# Designing a minibinder for ribonuclease P protein

The target is the ribonuclease P protein component.

Target sequence: MKKEHRIKRSDEFSRVFNEGFSVANRQFVIYVLPKEGQDFFRVGLSVSKKIGNAVTRNRVKRLIRTFFQEHEQAISGERDYVIIARKPAADMTYEQVKGSLWHVCKKAKIIQPKVRAHK

Starting binder: SMEELRKKLREFLTEAYKDLLEQFKSEEEKDRFINDLVESYMKRVRNGEMSPDEAIEAAKKKFQ

In silico complex, binder last:
Amino acid sequence: MKKEHRIKRSDEFSRVFNEGFSVANRQFVIYVLPKEGQDFFRVGLSVSKKIGNAVTRNRVKRLIRTFFQEHEQAISGERDYVIIARKPAADMTYEQVKGSLWHVCKKAKIIQPKVRAHK
Amino acid sequence: SMEELRKKLREFLTEAYKDLLEQFKSEEEKDRFINDLVESYMKRVRNGEMSPDEAIEAAKKKFQ
């Protein structure tokens, strides 16, 4: 995932958490902060140490980043997103992560209806 | 009791976000992040939007 698409500063994270809206399913919480004039989206990740050791946490982060990279065209821009991975995500495969993130993104209404998936 | 709530929120949120906090460059940045989150919950309790116990449970629920 490109560096400009990652949230890095603490004030940017706190703004998303405090000013954004959130939607959740069993495995993930997604915070959404509208960002007028930002042509693209950015993603920040929060994976609690309670999910597992560093290997597990880094794996979960990588799977989430892969999802957003693969679906960049389908996911709405002009927004900052922060993903909290909840404990049930610890043991998921990528296919399970993808399905769950797709589901929570649809609930958050950030999937662009004009984008069509063709094989 | 409000100071007790603040202390409990700070302790929980610091542990819950420990991985994220390690990515910030300075202790001042870490403190500011945690304080911003804590004050958001404190404001809602002061405004009567939730009880102190409800604020703690709301924070914990995000990580369950």

All structures and binding effects here are computed predictions, not experimental findings.

## Round 1

Problem: The binder's Leu20, in helix 1, rests against target Phe13 and Ser46. What does p.Leu20Tyr do?

Solution: It is expected to hurt badly, and the binder cannot be placed reliably. A rigid phenol ring may be too bulky for this space. The starting design remains the template, the best design so far.

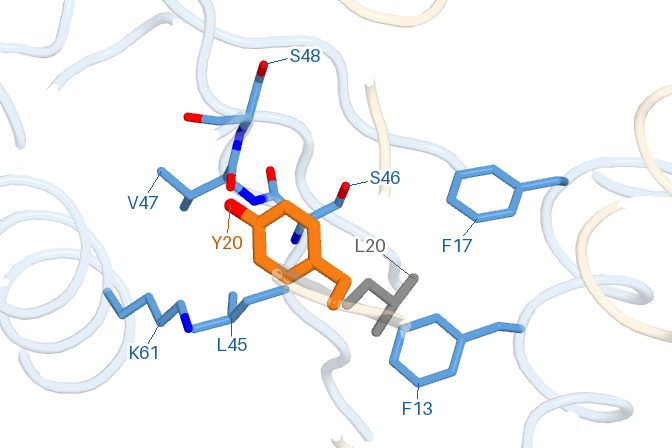
p.Leu20Tyr overlaid on the earlier pose near Phe13 and Ser46, with the old side chain gray, the new one orange and target residues blue. In every panel, a dashed line is a polar contact in that particular model; some don't hold up in repeat predictions, and the text doesn't count them.

## Round 2

Problem: Binder Phe33, in helix 2, lies across target Ser10, Phe13, Ser14 and Phe17. Can p.Phe33Ile fill that role?

Solution: The variant comes out far behind in the prediction, with no dependable binding mode. Isoleucine is hydrophobic too, but probably cannot cover this stretch of target helix as a broad ring does.

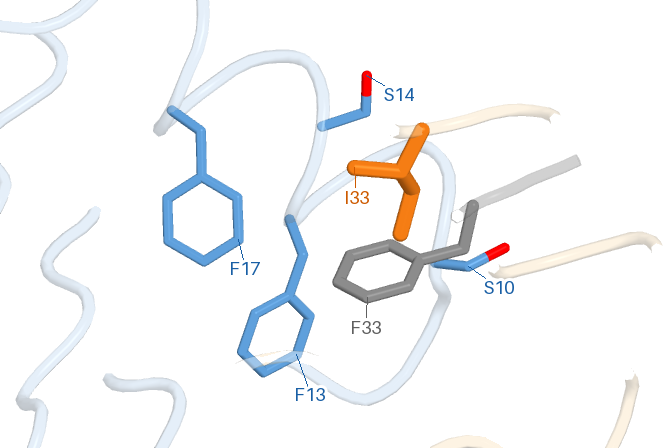
p.Phe33Ile beside target Ser10, Phe13, Ser14 and Phe17.

## Round 3

Problem: From a binder loop, Phe24 touches target Ser10 and Phe13. What follows from p.Phe24Asp?

Solution: The predicted effect is strongly negative, and the pose becomes uncertain. A short, charged side chain likely makes a poor partner for the target's aromatic ring.

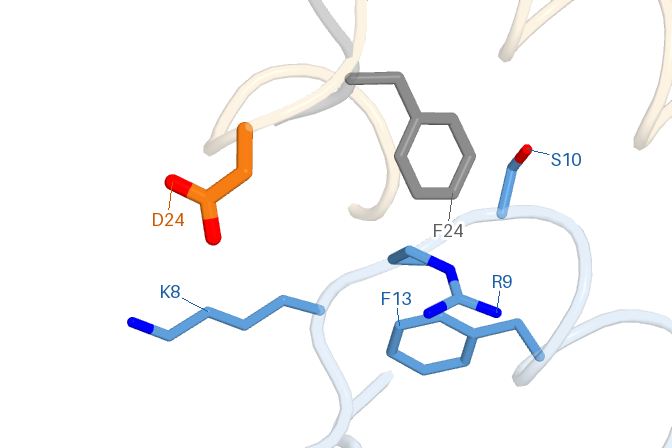
p.Phe24Asp overlaid on the earlier pose near target Ser10 and Phe13.

## Round 4

Problem: Binder Lys62, in helix 3, leans on target Tyr31. How does the charge reversal p.Lys62Glu fare?

Solution: It is predicted to be very harmful, leaving no trustworthy pose. Lysine makes no salt bridge with the target here, and the contacts do not explain so large a loss.

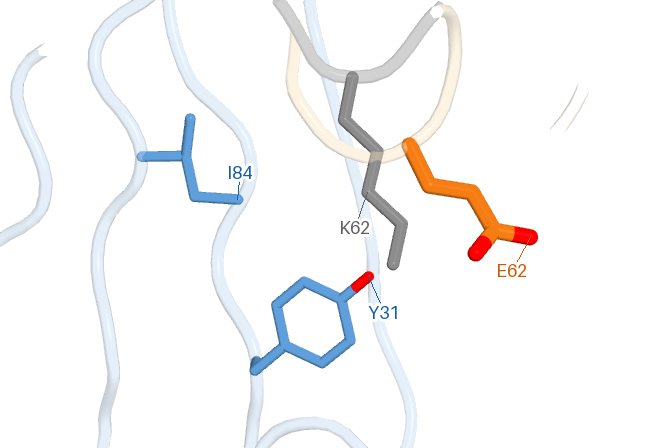
p.Lys62Glu overlaid on the earlier pose near target Tyr31 and Ile84.

## Round 5

Problem: Binder Lys18, in helix 1, lies against target Lys49, their positive charges close together. What comes of p.Lys18Ala?

Solution: This substitution is expected to help. Alanine still touches Lys49, so the gain probably comes from removing repulsion while keeping contact. The variant becomes the template.

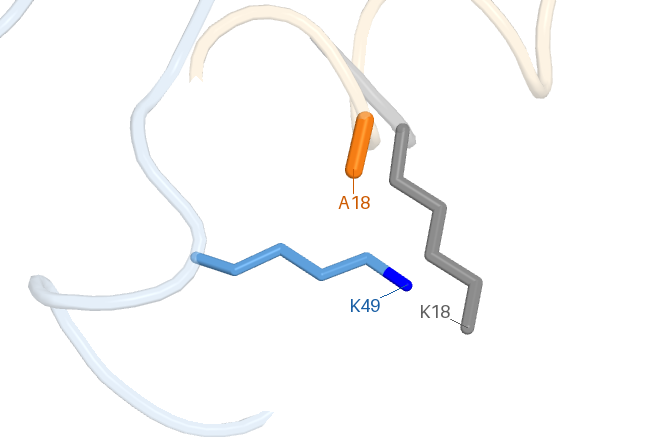
p.Lys18Ala beside target Lys49.

## Round 6

Problem: In this template, binder Leu20 contacts target Phe13. What happens with p.Leu20Trp?

Solution: The design falls far behind in the prediction, and its placement is unreliable. As with tyrosine, a large ring seems to crowd the site, whatever aromatic contact it might offer.

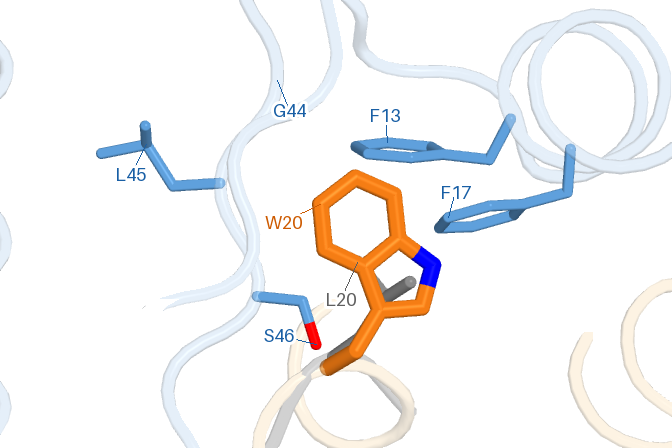
p.Leu20Trp overlaid on the earlier pose near target Phe13, Phe17 and Ser46.

## Round 7

Problem: Binder Ser40, in helix 2, hydrogen-bonds to target Asn18. What is the effect of p.Ser40Asp?

Solution: The predicted effect is positive, and this becomes the template. Aspartate touches Asn18 without the hydrogen bond. Meanwhile, binder Leu37 reaches target Ser14, and binder Arg44 bonds to the Asn18 backbone. The benefit may lie in how helix 2 settles against the target.

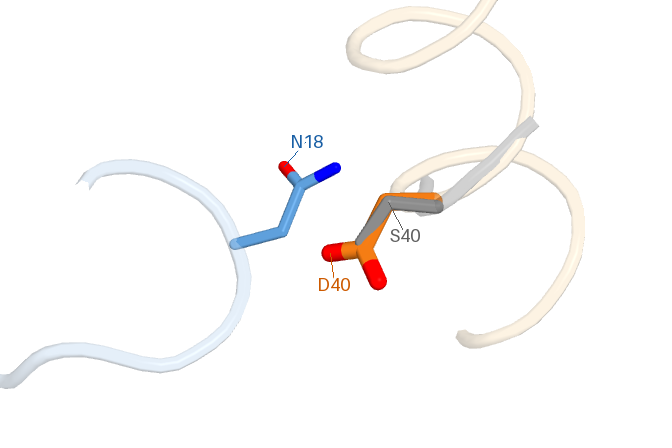
p.Ser40Asp beside target Asn18.

## Round 8

Problem: Binder Glu22, in helix 1, grazes target Lys49 and Arg57. Binder Asp36, in helix 2, touches and hydrogen-bonds to target Ser14, while its backbone bonds to Asn18. How does p.Glu22Lys/p.Asp36Gln compare?

Solution: The pair is expected to hurt considerably. Lys22 brings positive charge close to target Arg57, and Gln36 retains only the Ser14 hydrogen bond. Binder Asp19 and Leu20 lose contacts, although Phe63 gains some. Repulsion and a looser fit are both plausible, but neither substitution can be blamed alone.

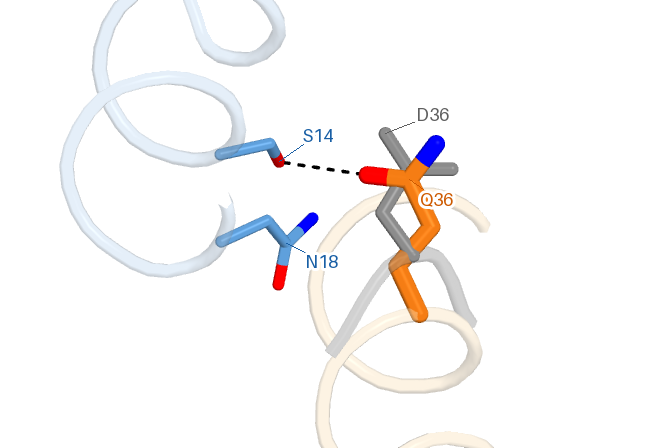
p.Asp36Gln beside target Ser14 and Asn18.

## Round 9

Problem: Binder Leu37, in helix 2, sits against target Ser14 and Phe17. What does the polar substitution p.Leu37Gln bring?

Solution: It is predicted to be harmless but no improvement, so the template stays. Glutamine keeps the Phe17 contact and hydrogen-bonds to Ser14. That may offset losses elsewhere, including the bonds from binder Asp36 and Arg44 to target Asn18.

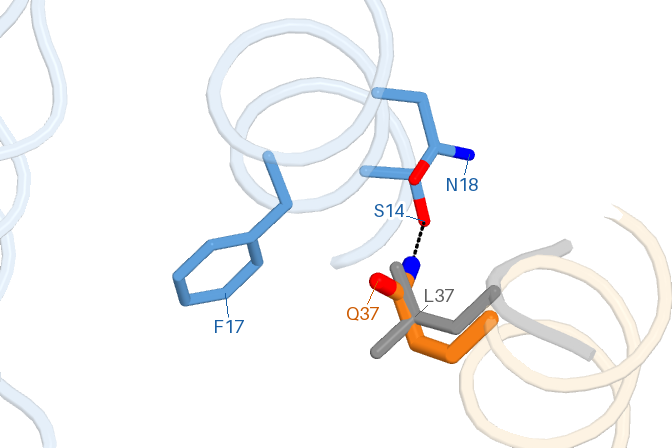
p.Leu37Gln beside target Ser14, Phe17 and Asn18.

## Round 10

Problem: Binder Asp40 touches target Asn18, and binder Lys62 now both contacts and hydrogen-bonds to target Tyr31. Where does p.Asp40Gly/p.Lys62Pro land?

Solution: It comes out ahead in the prediction and becomes the template. Gly40 only brushes Asn18, while Pro62 gives up Tyr31 and forms a backbone hydrogen bond with target Arg86. Proline may hold the binder's tail in a useful shape, though the gain cannot be assigned to either substitution.

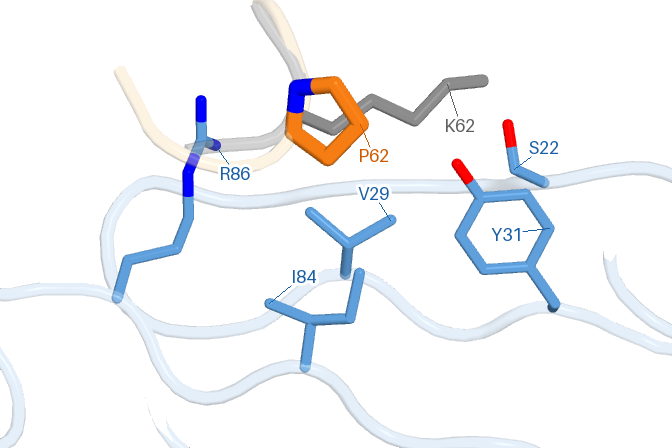
p.Lys62Pro near target Tyr31, Ile84 and Arg86.

## Round 11

Problem: Binder Leu37 still meets target Ser14 and Phe17. Does p.Leu37Met make a difference?

Solution: The prediction hardly moves, and leucine stays. Methionine touches the same residues. Taken with glutamine, this suggests that the position accepts various uncharged side chains of similar size.

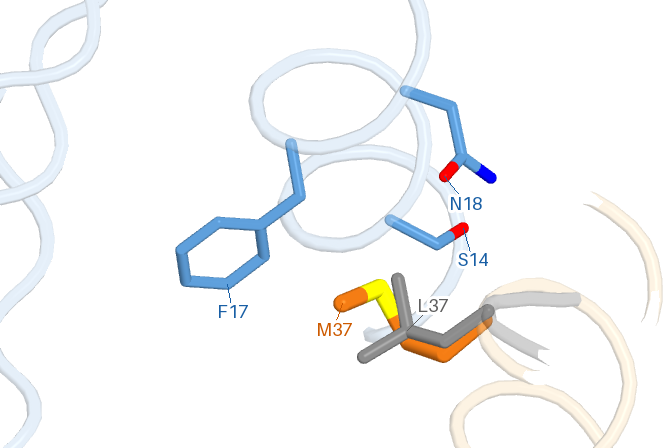
p.Leu37Met beside target Ser14, Phe17 and Asn18.

## Round 12

Problem: Binder Glu22 forms a salt bridge with target Lys49 in this template. What does shortening it through p.Glu22Asp do?

Solution: The predicted effect is neutral, leaving the template unchanged. Aspartate keeps the salt bridge, perhaps because the flexible lysine can reach either acid.

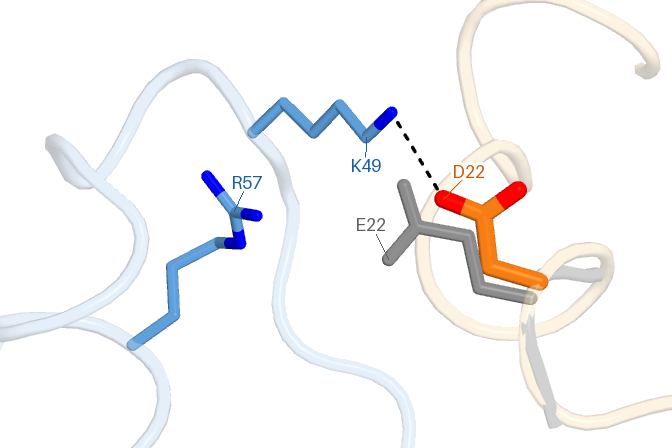
p.Glu22Asp near target Lys49 and Arg57.

## Round 13

Problem: Binder Asp36 touches target Ser14 and hydrogen-bonds to it, with its backbone bonded to target Asn18. What about p.Asp36Leu?

Solution: This is predicted to be harmful. Leucine preserves the Ser14 contact and the backbone bond, but its side chain cannot hydrogen-bond to the serine. That loss likely contributes to the decline.

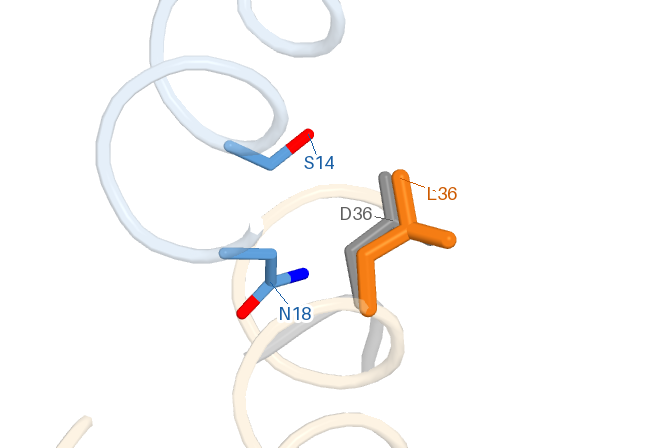
p.Asp36Leu beside target Ser14 and Asn18.

## Round 14

Problem: Binder Leu20 nestles among target Phe13, Phe17 and Ser46, and binder Arg44, in helix 2, bonds to the backbone of target Asn18. What results from p.Leu20Lys/p.Arg44Thr?

Solution: The predicted effect is severely negative, and no credible pose emerges. Lysine would put charge in a largely nonpolar site, and threonine is probably too short to replace arginine's bond. Either or both could be responsible.

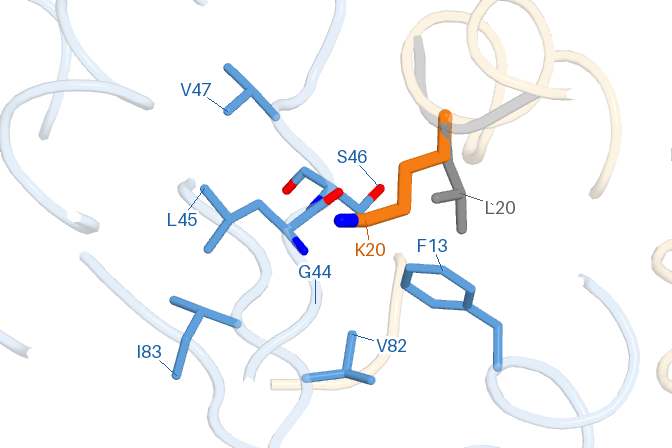
p.Leu20Lys overlaid on the earlier pose near target Phe13, Leu45 and Ser46.

## Round 15

Problem: Binder Lys61, in helix 3, hydrogen-bonds through its backbone to target Arg86. How does p.Lys61Ala perform?

Solution: It comes out level in the prediction, so lysine is retained. Alanine makes the same backbone bond, suggesting that the side chain contributes little.

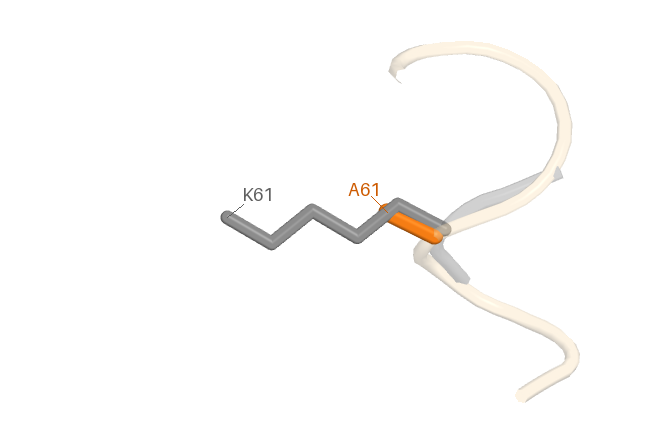
p.Lys61Ala, with no target residue near enough to be drawn.

## Round 16

Problem: Binder Phe24 continues to cover target Ser10 and Phe13. What does p.Phe24Arg do there?

Solution: It is expected to hurt. Arginine hydrogen-bonds to target Ser10 and the Lys8 backbone but abandons Phe13. Binder Asp19 trades its salt bridges with target Arg57 and Lys61 for hydrogen bonds to Ser46 and the Val47 backbone. As with aspartate at position 24, a charged group seems a poor exchange for aromatic contact.

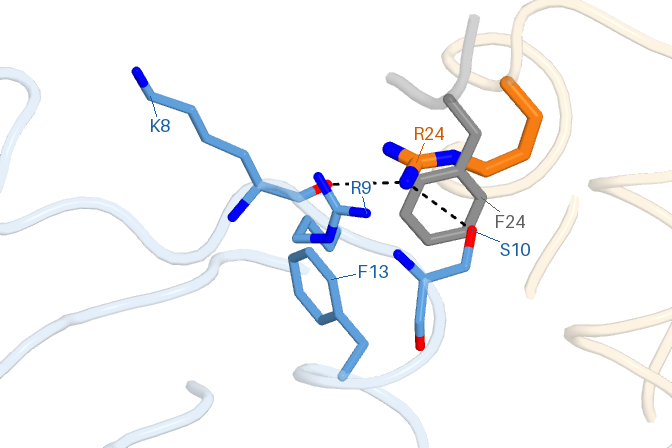
p.Phe24Arg near target Lys8, Ser10 and Phe13.

## Round 17

Problem: Binder Phe63, in helix 3, rests on Ile84 in a target strand. What is the outcome of p.Phe63Asn?

Solution: The variant finishes well behind in the prediction. Asparagine still touches Ile84 and adds a hydrogen bond to target Tyr31. However, binder Tyr17 loses Ile84, and binder Lys61 and Pro62 lose their backbone bonds to target Arg86. The ring probably anchors this end of the binder.

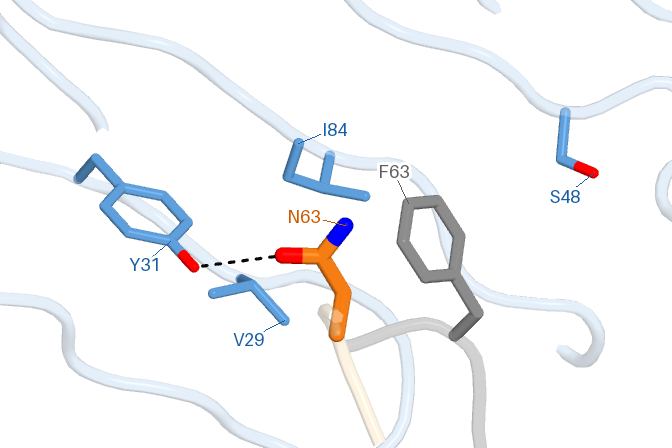
p.Phe63Asn near target Tyr31 and Ile84.

## The best design

The design from round 10 is the best overall. It carries p.Lys18Ala/p.Ser40Gly/p.Lys62Pro relative to the start and comes out far ahead of it in the prediction, with a confidently modelled interface.

Final sequence: SMEELRKKLREFLTEAYADLLEQFKSEEEKDRFINDLVEGYMKRVRNGEMSPDEAIEAAKKPFQ

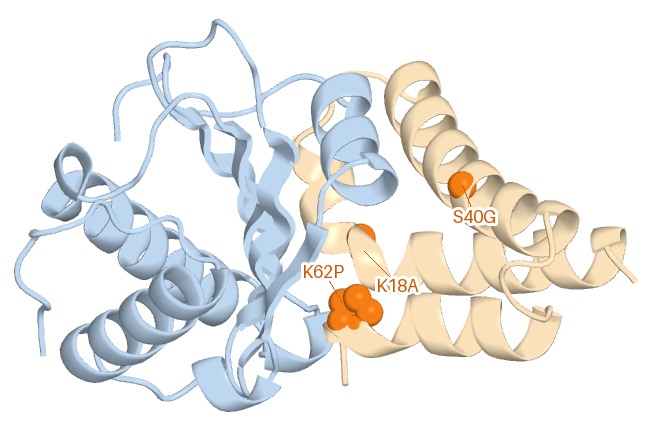
The final complex, with the target pale blue, the binder pale orange and side chains that differ from the start as orange spheres.

## What the target wants

The predictions favor nonpolar cover for target Phe13 and Phe17, with leucine at binder position 20 and phenylalanine at 24 and 33. Binder Phe63 provides another apparent anchor on target Ile84. They disfavor large rings at 20, charge at 24, isoleucine at 33 and asparagine at 63, even where a replacement adds hydrogen bonds.

Near the target's basic Lys49, Arg57 and Lys61, the predictions favor alanine over lysine at binder position 18 and accept either acid at 22. Binder Asp19, never substituted, also forms salt bridges there. Positive charge facing this patch looks best avoided.

Along helix 2, the predictions favor aspartate at binder position 36 for target Ser14, while 37 tolerates leucine, methionine or glutamine. In the binder's tail, the bonds to target Arg86 come from the backbone, and position 61 accepts alanine. Gly40 and Pro62 are favored as a pair, whereas glutamate at 62 is strongly disfavored.